# Review of minibinder mutants against a PglD N-terminal domain-containing protein

The binder covers a surface built from loops, where leucine and isoleucine side chains lie among acidic, basic and small polar residues. This surface belongs to a PglD N-terminal domain-containing protein from Bacillota, and the sequence shown may be a single domain of it.

Target sequence: MRLPIIVLGGGGHSKVLMNTLLMTSFDVKGFTTPDSEDQMKIIFGVKRLGADDIIRSFDPTQYKLVNGIGSIGYPGIRRELFYSFKNSGYHFENVIHPSAILSKDTTLLEGVQVMAGVIVQPGCIVGANTIINTRATIEHDCLIGDNVHISPGAIICGDVIIGDNVHVGAGATVIQGIRIGKNSIIGAGSVVTRNVTEGVKVVGVPAKEV

The starting design is a 78-residue minibinder that meets these loops with its second and third helices.

Starting sequence: DNDPEYAGMTPEERAEDRADRAELRLMTARFEKAVIKQYGGPDTPEAKATQAILKKFYKKNGMNDAEIAELLREYMAQ

Every structure described here, and every gain, loss or tie, is a computational estimate rather than a measurement. Each mutant is made from and compared with the incumbent, meaning the best design up to that point.

## 1. F57I

With F57I, in helix 3, the modelled interface is about as good as before. The binder's Phe57 rests against the target's Asp141, Cys142, Leu143 and Ile161, whereas isoleucine reaches only Leu143. The ring's wider coverage apparently adds little that a smaller hydrophobic side chain cannot supply. The starting design remains the incumbent.

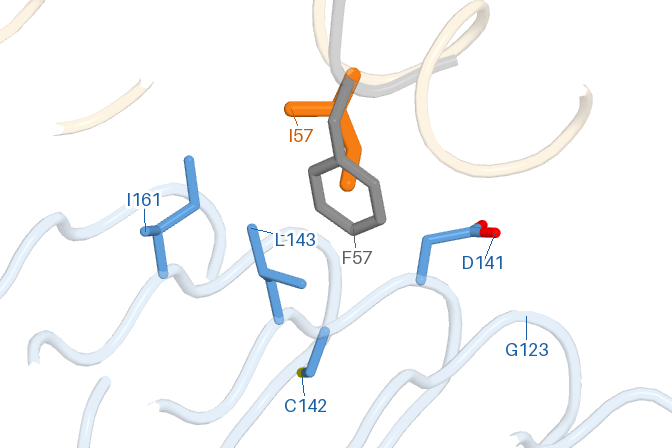
F57I beside target Asp141, Cys142, Leu143 and Ile161, with the old side chain in gray, the new one in orange and target residues in blue. Dashes in these pictures mark polar contacts in a single prediction; the discussion ignores those that don't recur across predictions.

## 2. T50Y

The modelled interface deteriorates with T50Y, also in helix 3. The binder's Thr50 lies against the target's Thr107 and hydrogen bonds to it, while the tyrosine cannot be placed with any certainty. A large ring may not fit where threonine does, although the uncertain geometry makes this tentative. Thr50 stays.

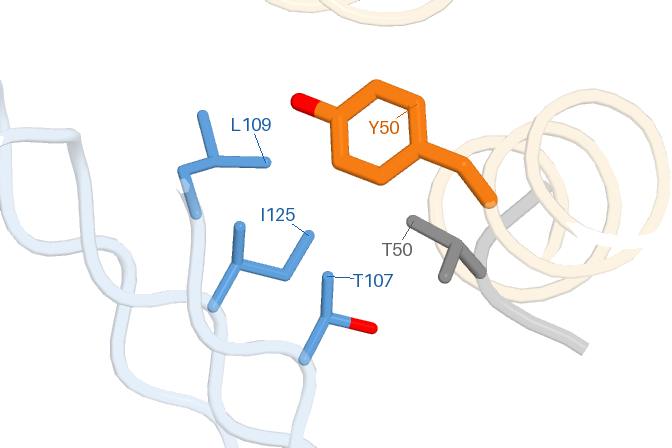
T50Y with target Thr107, Leu109 and Ile125.

## 3. K48Q

K48Q leaves the design about as likely to bind, by the model. Neither lysine nor glutamine at this helix 3 position makes a consistent contact with the target, which probably explains the tie. Elsewhere, the binder's Lys60 stops packing against the target's Asp159 at no evident cost. The mutation is not kept.

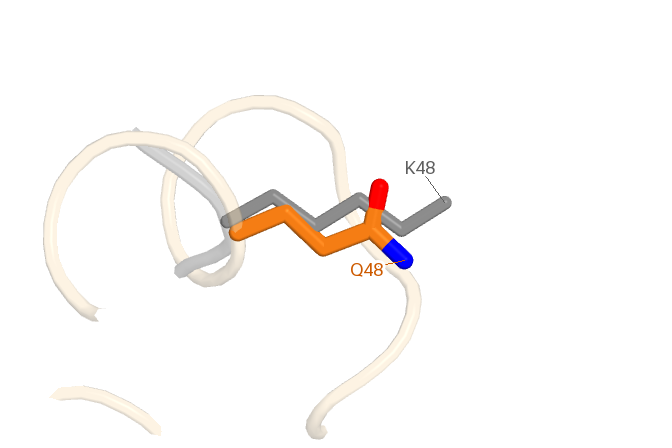
K48Q, with no target residue near enough to be drawn.

## 4. R30A

By the model, the R30A mutant is less likely to bind. From helix 2, the binder's Arg30 forms salt bridges with the target's Asp146 and Asp164. Alanine has neither the reach nor the charge to engage these carboxylates, and losing that pairing is the likely cause. The binder's Glu23 also comes near the target's Glu198, a potentially repulsive approach. Arg30 is retained.

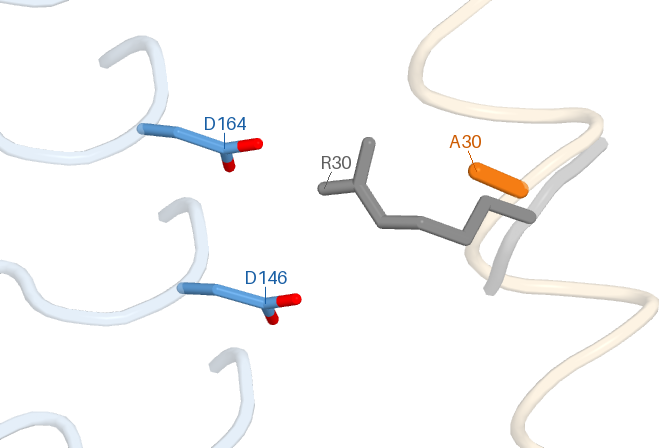
R30A with target Asp146 and Asp164.

## 5. Y39A

Y39A, in helix 2, makes no appreciable difference to the modelled interface. The binder's Tyr39 only grazes the target's Leu108, and alanine has no steady partner on the target. Despite its size, the ring seems to contribute little in this design. The incumbent is unchanged.

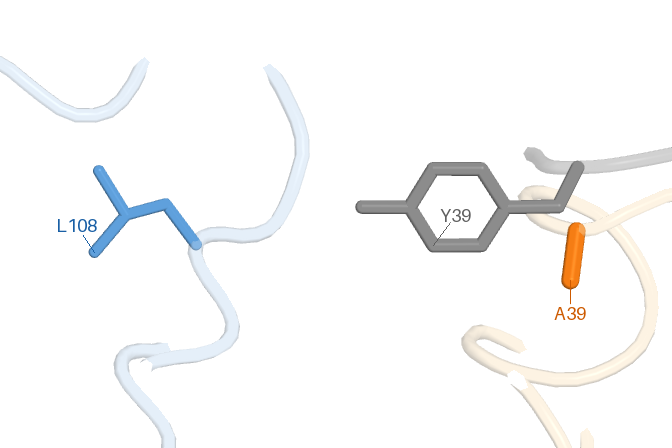
Y39A next to target Leu108.

## 6. F31I

The modelled interface improves greatly with F31I. In helix 2, the binder's Phe31 spreads across the target's Leu109, Ile125, Gly127, Leu143, Ile144 and Gly145, while isoleucine confines itself to Leu109 and Leu143.

Contacts also shift farther away. The binder's Glu5 gains a salt bridge to target Arg179, and its Asp20 settles against target Thr197 and hydrogen bonds to the backbone of Glu198. Packing is lost between binder Ile53 and target Asp105, and between binder Lys60 and target Asp159.

One plausible reading is that the compact, branched side chain suits the leucines and lets the whole helix seat better. Touching more residues need not mean fitting them well. The F31I mutant becomes the incumbent.

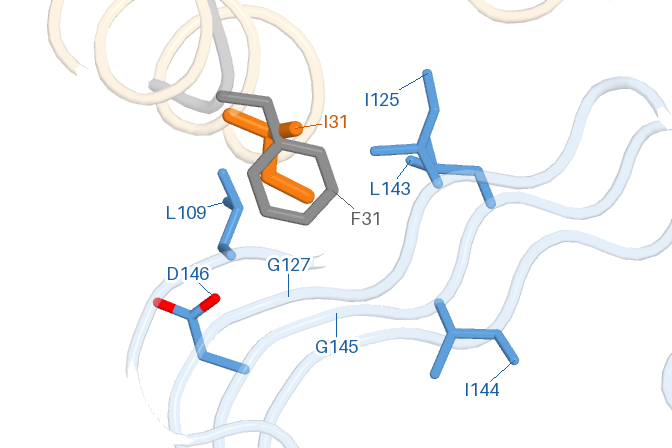
F31I among target Leu109, Ile125, Gly127, Leu143, Ile144 and Gly145.

## 7. D17E

D17E makes the design far less likely to bind, by the model. Both aspartate and glutamate at this helix 2 position form a salt bridge with the target's Arg179, so the local contact does not explain the result.

Elsewhere, binder Glu5 loses its bridge to Arg179, binder Asp20 loses its packing and hydrogen bond at target Thr197 and Glu198, and binder Ile31 picks up target Ile125. Keeping the salt bridge with a side chain one methylene longer may displace the helix. Asp17 stays.

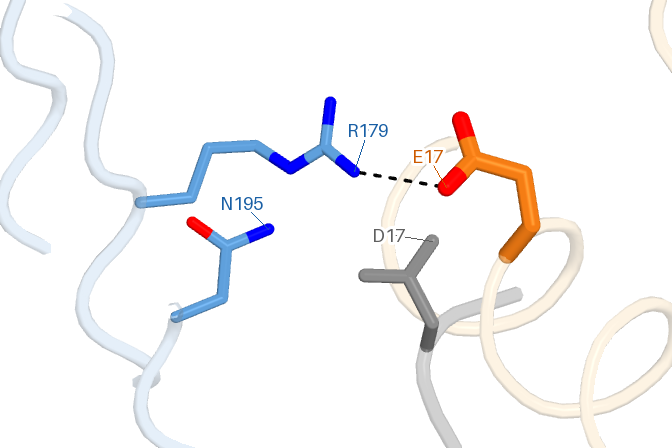
D17E with target Arg179 and Asn195.

## 8. R30N

With R30N the modelled interface deteriorates sharply. Asparagine is polar but short and neutral, and it offers no steady contact in place of the salt bridges to target Asp146 and Asp164. The contacts that binder Glu5 and Asp20 gain with F31I vanish too.

New contacts from binder Glu23 to target Gly181 and the Lys182 backbone, and from binder Ile31 to target Ile125, do not make up the loss. Together with R30A, this suggests that the position needs length, positive charge or both. The incumbent keeps Arg30.

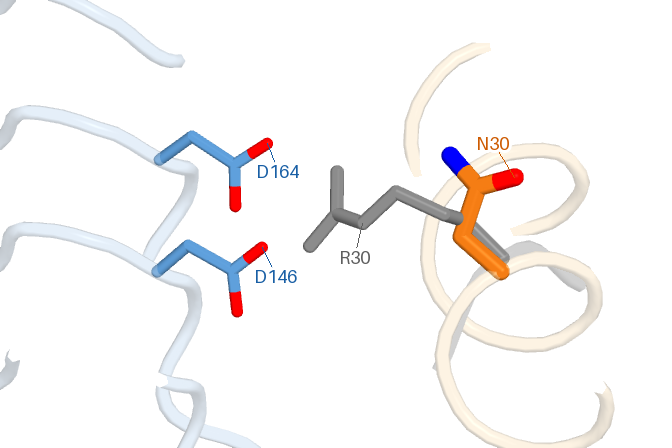
R30N with target Asp146 and Asp164.

## 9. D20L

The D20L mutant is more likely to bind, by the model. The binder's Asp20, in helix 2, touches target Thr197 and hydrogen bonds to the backbone of Glu198, but also sits near that glutamate's negative charge. Leucine lies against target Arg179 and Asn195 instead. Nearby, binder Glu23 trades its salt bridge with target Lys182 for a hydrogen bond to that residue's backbone, and gains packing against Gly181.

The benefit may come from relieving charge repulsion and from offering a nonpolar surface to the long arginine side chain. D20L joins F31I in the incumbent.

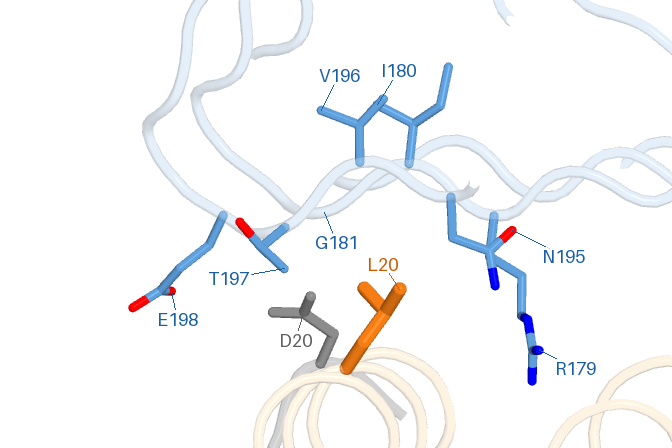
D20L among target Arg179, Asn195, Thr197 and Glu198.

## 10. T50A

The modelled interface holds steady with T50A. In the incumbent, Thr50 hydrogen bonds to target Thr107 and packs against both it and Ile125, whereas alanine merely brushes them. The hydrogen bond therefore looks dispensable, and the setback with tyrosine more likely reflects bulk than loss of that bond. Thr50 remains.

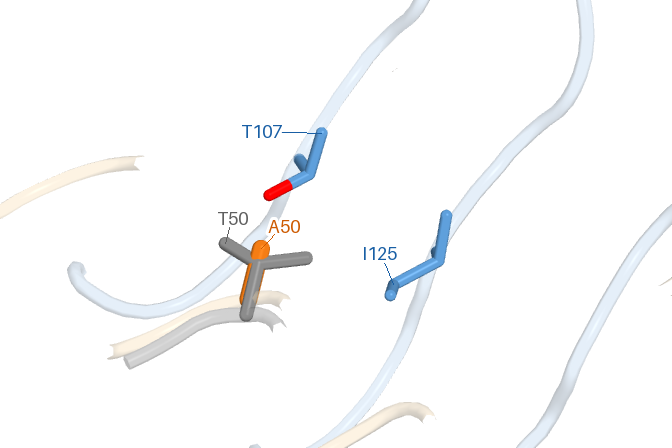
T50A with target Thr107 and Ile125.

## 11. A66D

A66D neither improves nor worsens the modelled interface. The position lies in helix 4, and neither alanine nor aspartate engages the target, so the added charge presumably has nothing there to attract or repel. The mutation is not carried forward.

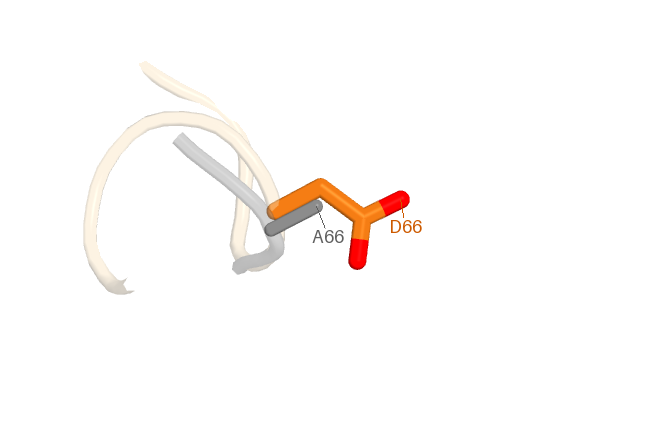
A66D, with no target residue within drawing range.

## 12. A7R

By the model, binding is about equally likely with A7R. This helix 1 position has no stable contact with the target, even with arginine's long reach. The salt bridge between binder Lys56 and target Asp141 disappears, which hints that it is not essential. Ala7 stays.

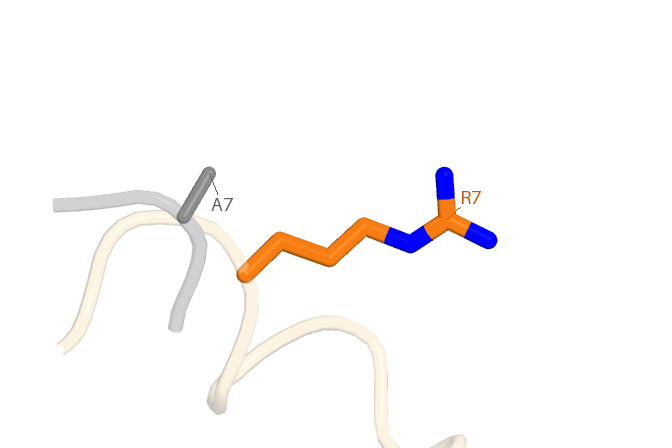
A7R, with no target residue close enough to show.

## 13. L20Y

L20Y causes a large deterioration in the modelled interface. Tyrosine keeps leucine's contact with target Arg179 but not the one with Asn195. Along helix 2, the binder's Glu23, Leu24 and Met27 also lose their packing against the target's Gly181, Arg179 and Gly145, respectively.

The bulky, rigid ring may lift this stretch of helix away from the target. Across aspartate, leucine and tyrosine, the pattern points to a preference for a nonpolar side chain of moderate size. Leu20 is kept.

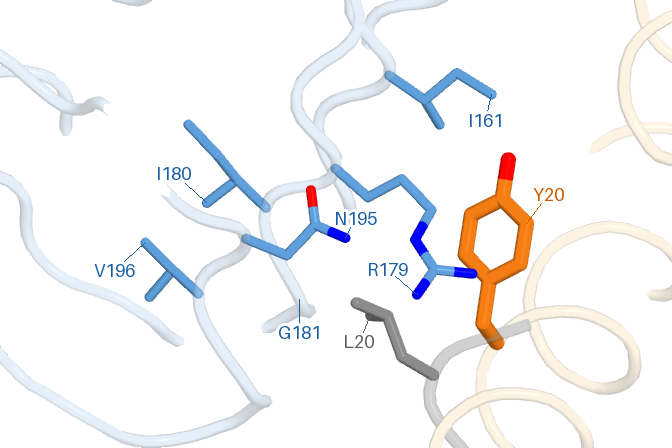
L20Y with target Ile161, Arg179, Gly181 and Asn195.

## 14. R21W

The design is less likely to bind with R21W, by the model. The binder's Arg21, in helix 2, sits near the like-charged target Arg179. Tryptophan removes that pairing but makes only glancing contact with target Ile161.

Elsewhere, binder Glu23 and Lys60 stop packing against target Gly181 and Ile161, respectively, and binder Lys56 loses its bridge to target Asp141. In return, binder Leu54 reaches target Leu143 and Lys60 bridges to target Asp159. These mixed changes give no clear cause, though accommodating the large ring may cost more than removing the repulsion gains. Arg21 stays.

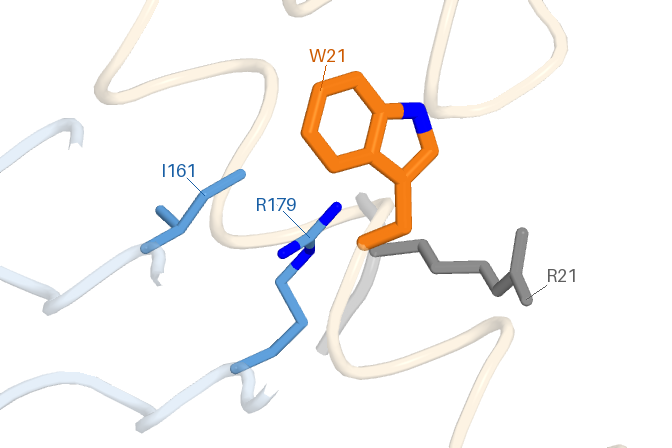
R21W beside target Ile161 and Arg179.

## 15. E23D

E23D leaves the modelled interface roughly level. The binder's Glu23, in helix 2, lies against target Gly181 and Lys182 and hydrogen bonds to the lysine's backbone. The shorter aspartate still touches Lys182 but forms a salt bridge with it instead, and both acids sit near target Glu198.

Meanwhile, binder Lys60 leaves target Gly177 for a salt bridge with Asp159 and a hydrogen bond to the Asp141 backbone. The exchanges appear to balance, and the incumbent keeps Glu23.

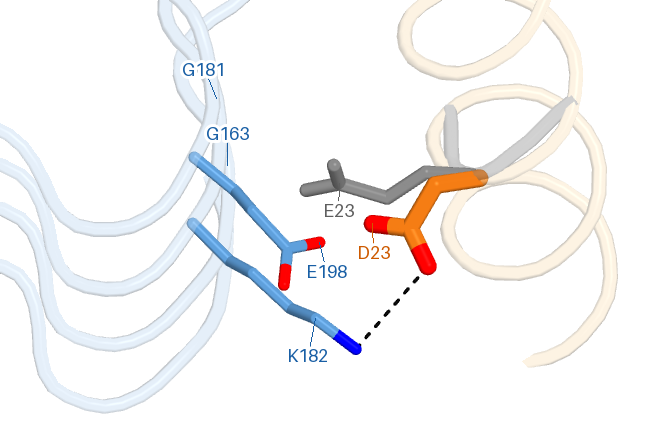
E23D with target Gly163, Gly181, Lys182 and Glu198.

## 16. K60R

The K60R mutant is about as likely to bind as the incumbent, by the model. From helix 3, binder Lys60 touches target Asp159, Ile161 and Gly177 and hydrogen bonds to the Gly177 backbone. Arginine packs against Asp159 and bonds to its backbone, while its own backbone hydrogen bonds to target Arg179. Either long, basic side chain seems able to find partners here. Lys60 is retained.

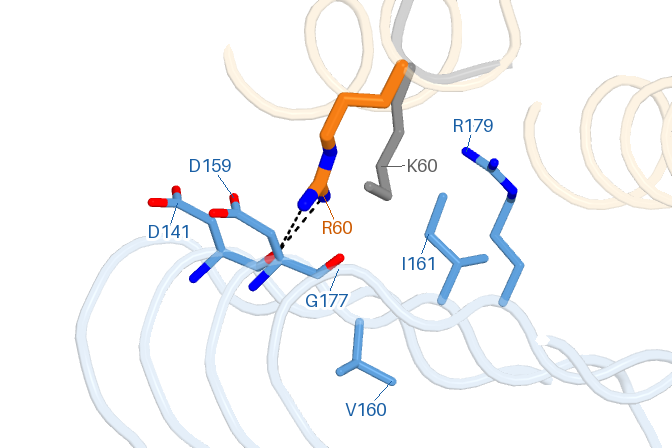
K60R among target Asp159, Ile161, Gly177 and Arg179.

## The final design and what the target wants

The best design is mutant 9, which carries F31I and D20L. By the model it is far more likely to bind than the starting design, and its interface is predicted with confidence.

Final sequence: DNDPEYAGMTPEERAEDRALRAELRLMTARIEKAVIKQYGGPDTPEAKATQAILKKFYKKNGMNDAEIAELLREYMAQ

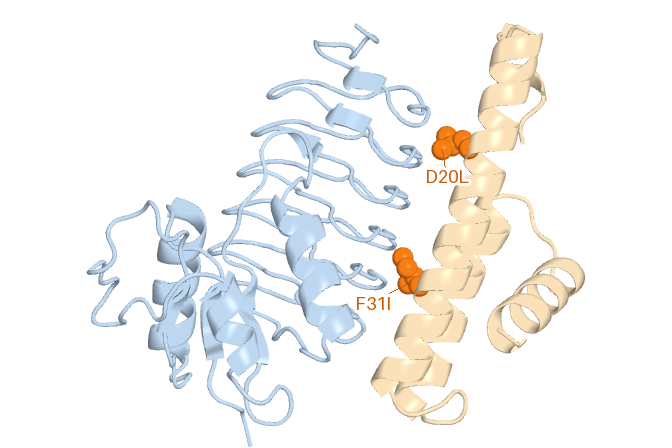
The whole final complex, with the target in pale blue, the binder in pale orange and the side chains changed by D20L and F31I as orange spheres.

The predictions are most sensitive to the binder's helix 2. They favor isoleucine over phenylalanine at position 31, facing target Leu109 and Leu143, and leucine over aspartate or tyrosine at position 20, facing target Arg179 and Asn195. They also favor a long, positive side chain at position 30 to pair with target Asp146 and Asp164, and the shorter acid, aspartate, at position 17, even though it has no steady target contact in the final model.

The binder's Leu24, Met27, Ile53 and Leu54 extend the hydrophobic packing across target Ile161, Leu143 and Ile125, and its Gln38 hydrogen bonds to the backbone of target Leu108, but no mutant tests these positions. There is some latitude at binder positions 23, 39, 50, 57 and 60, which each tolerate a smaller or chemically similar residue. The mutations at positions 7, 48 and 66, which do not engage the target, make no appreciable difference.

Overall, the predictions favor medium-sized aliphatic side chains at binder positions 20 and 31, with Arg30 and Asp17 preserved, and they argue against aromatic bulk at positions 20, 21, 31 and 50.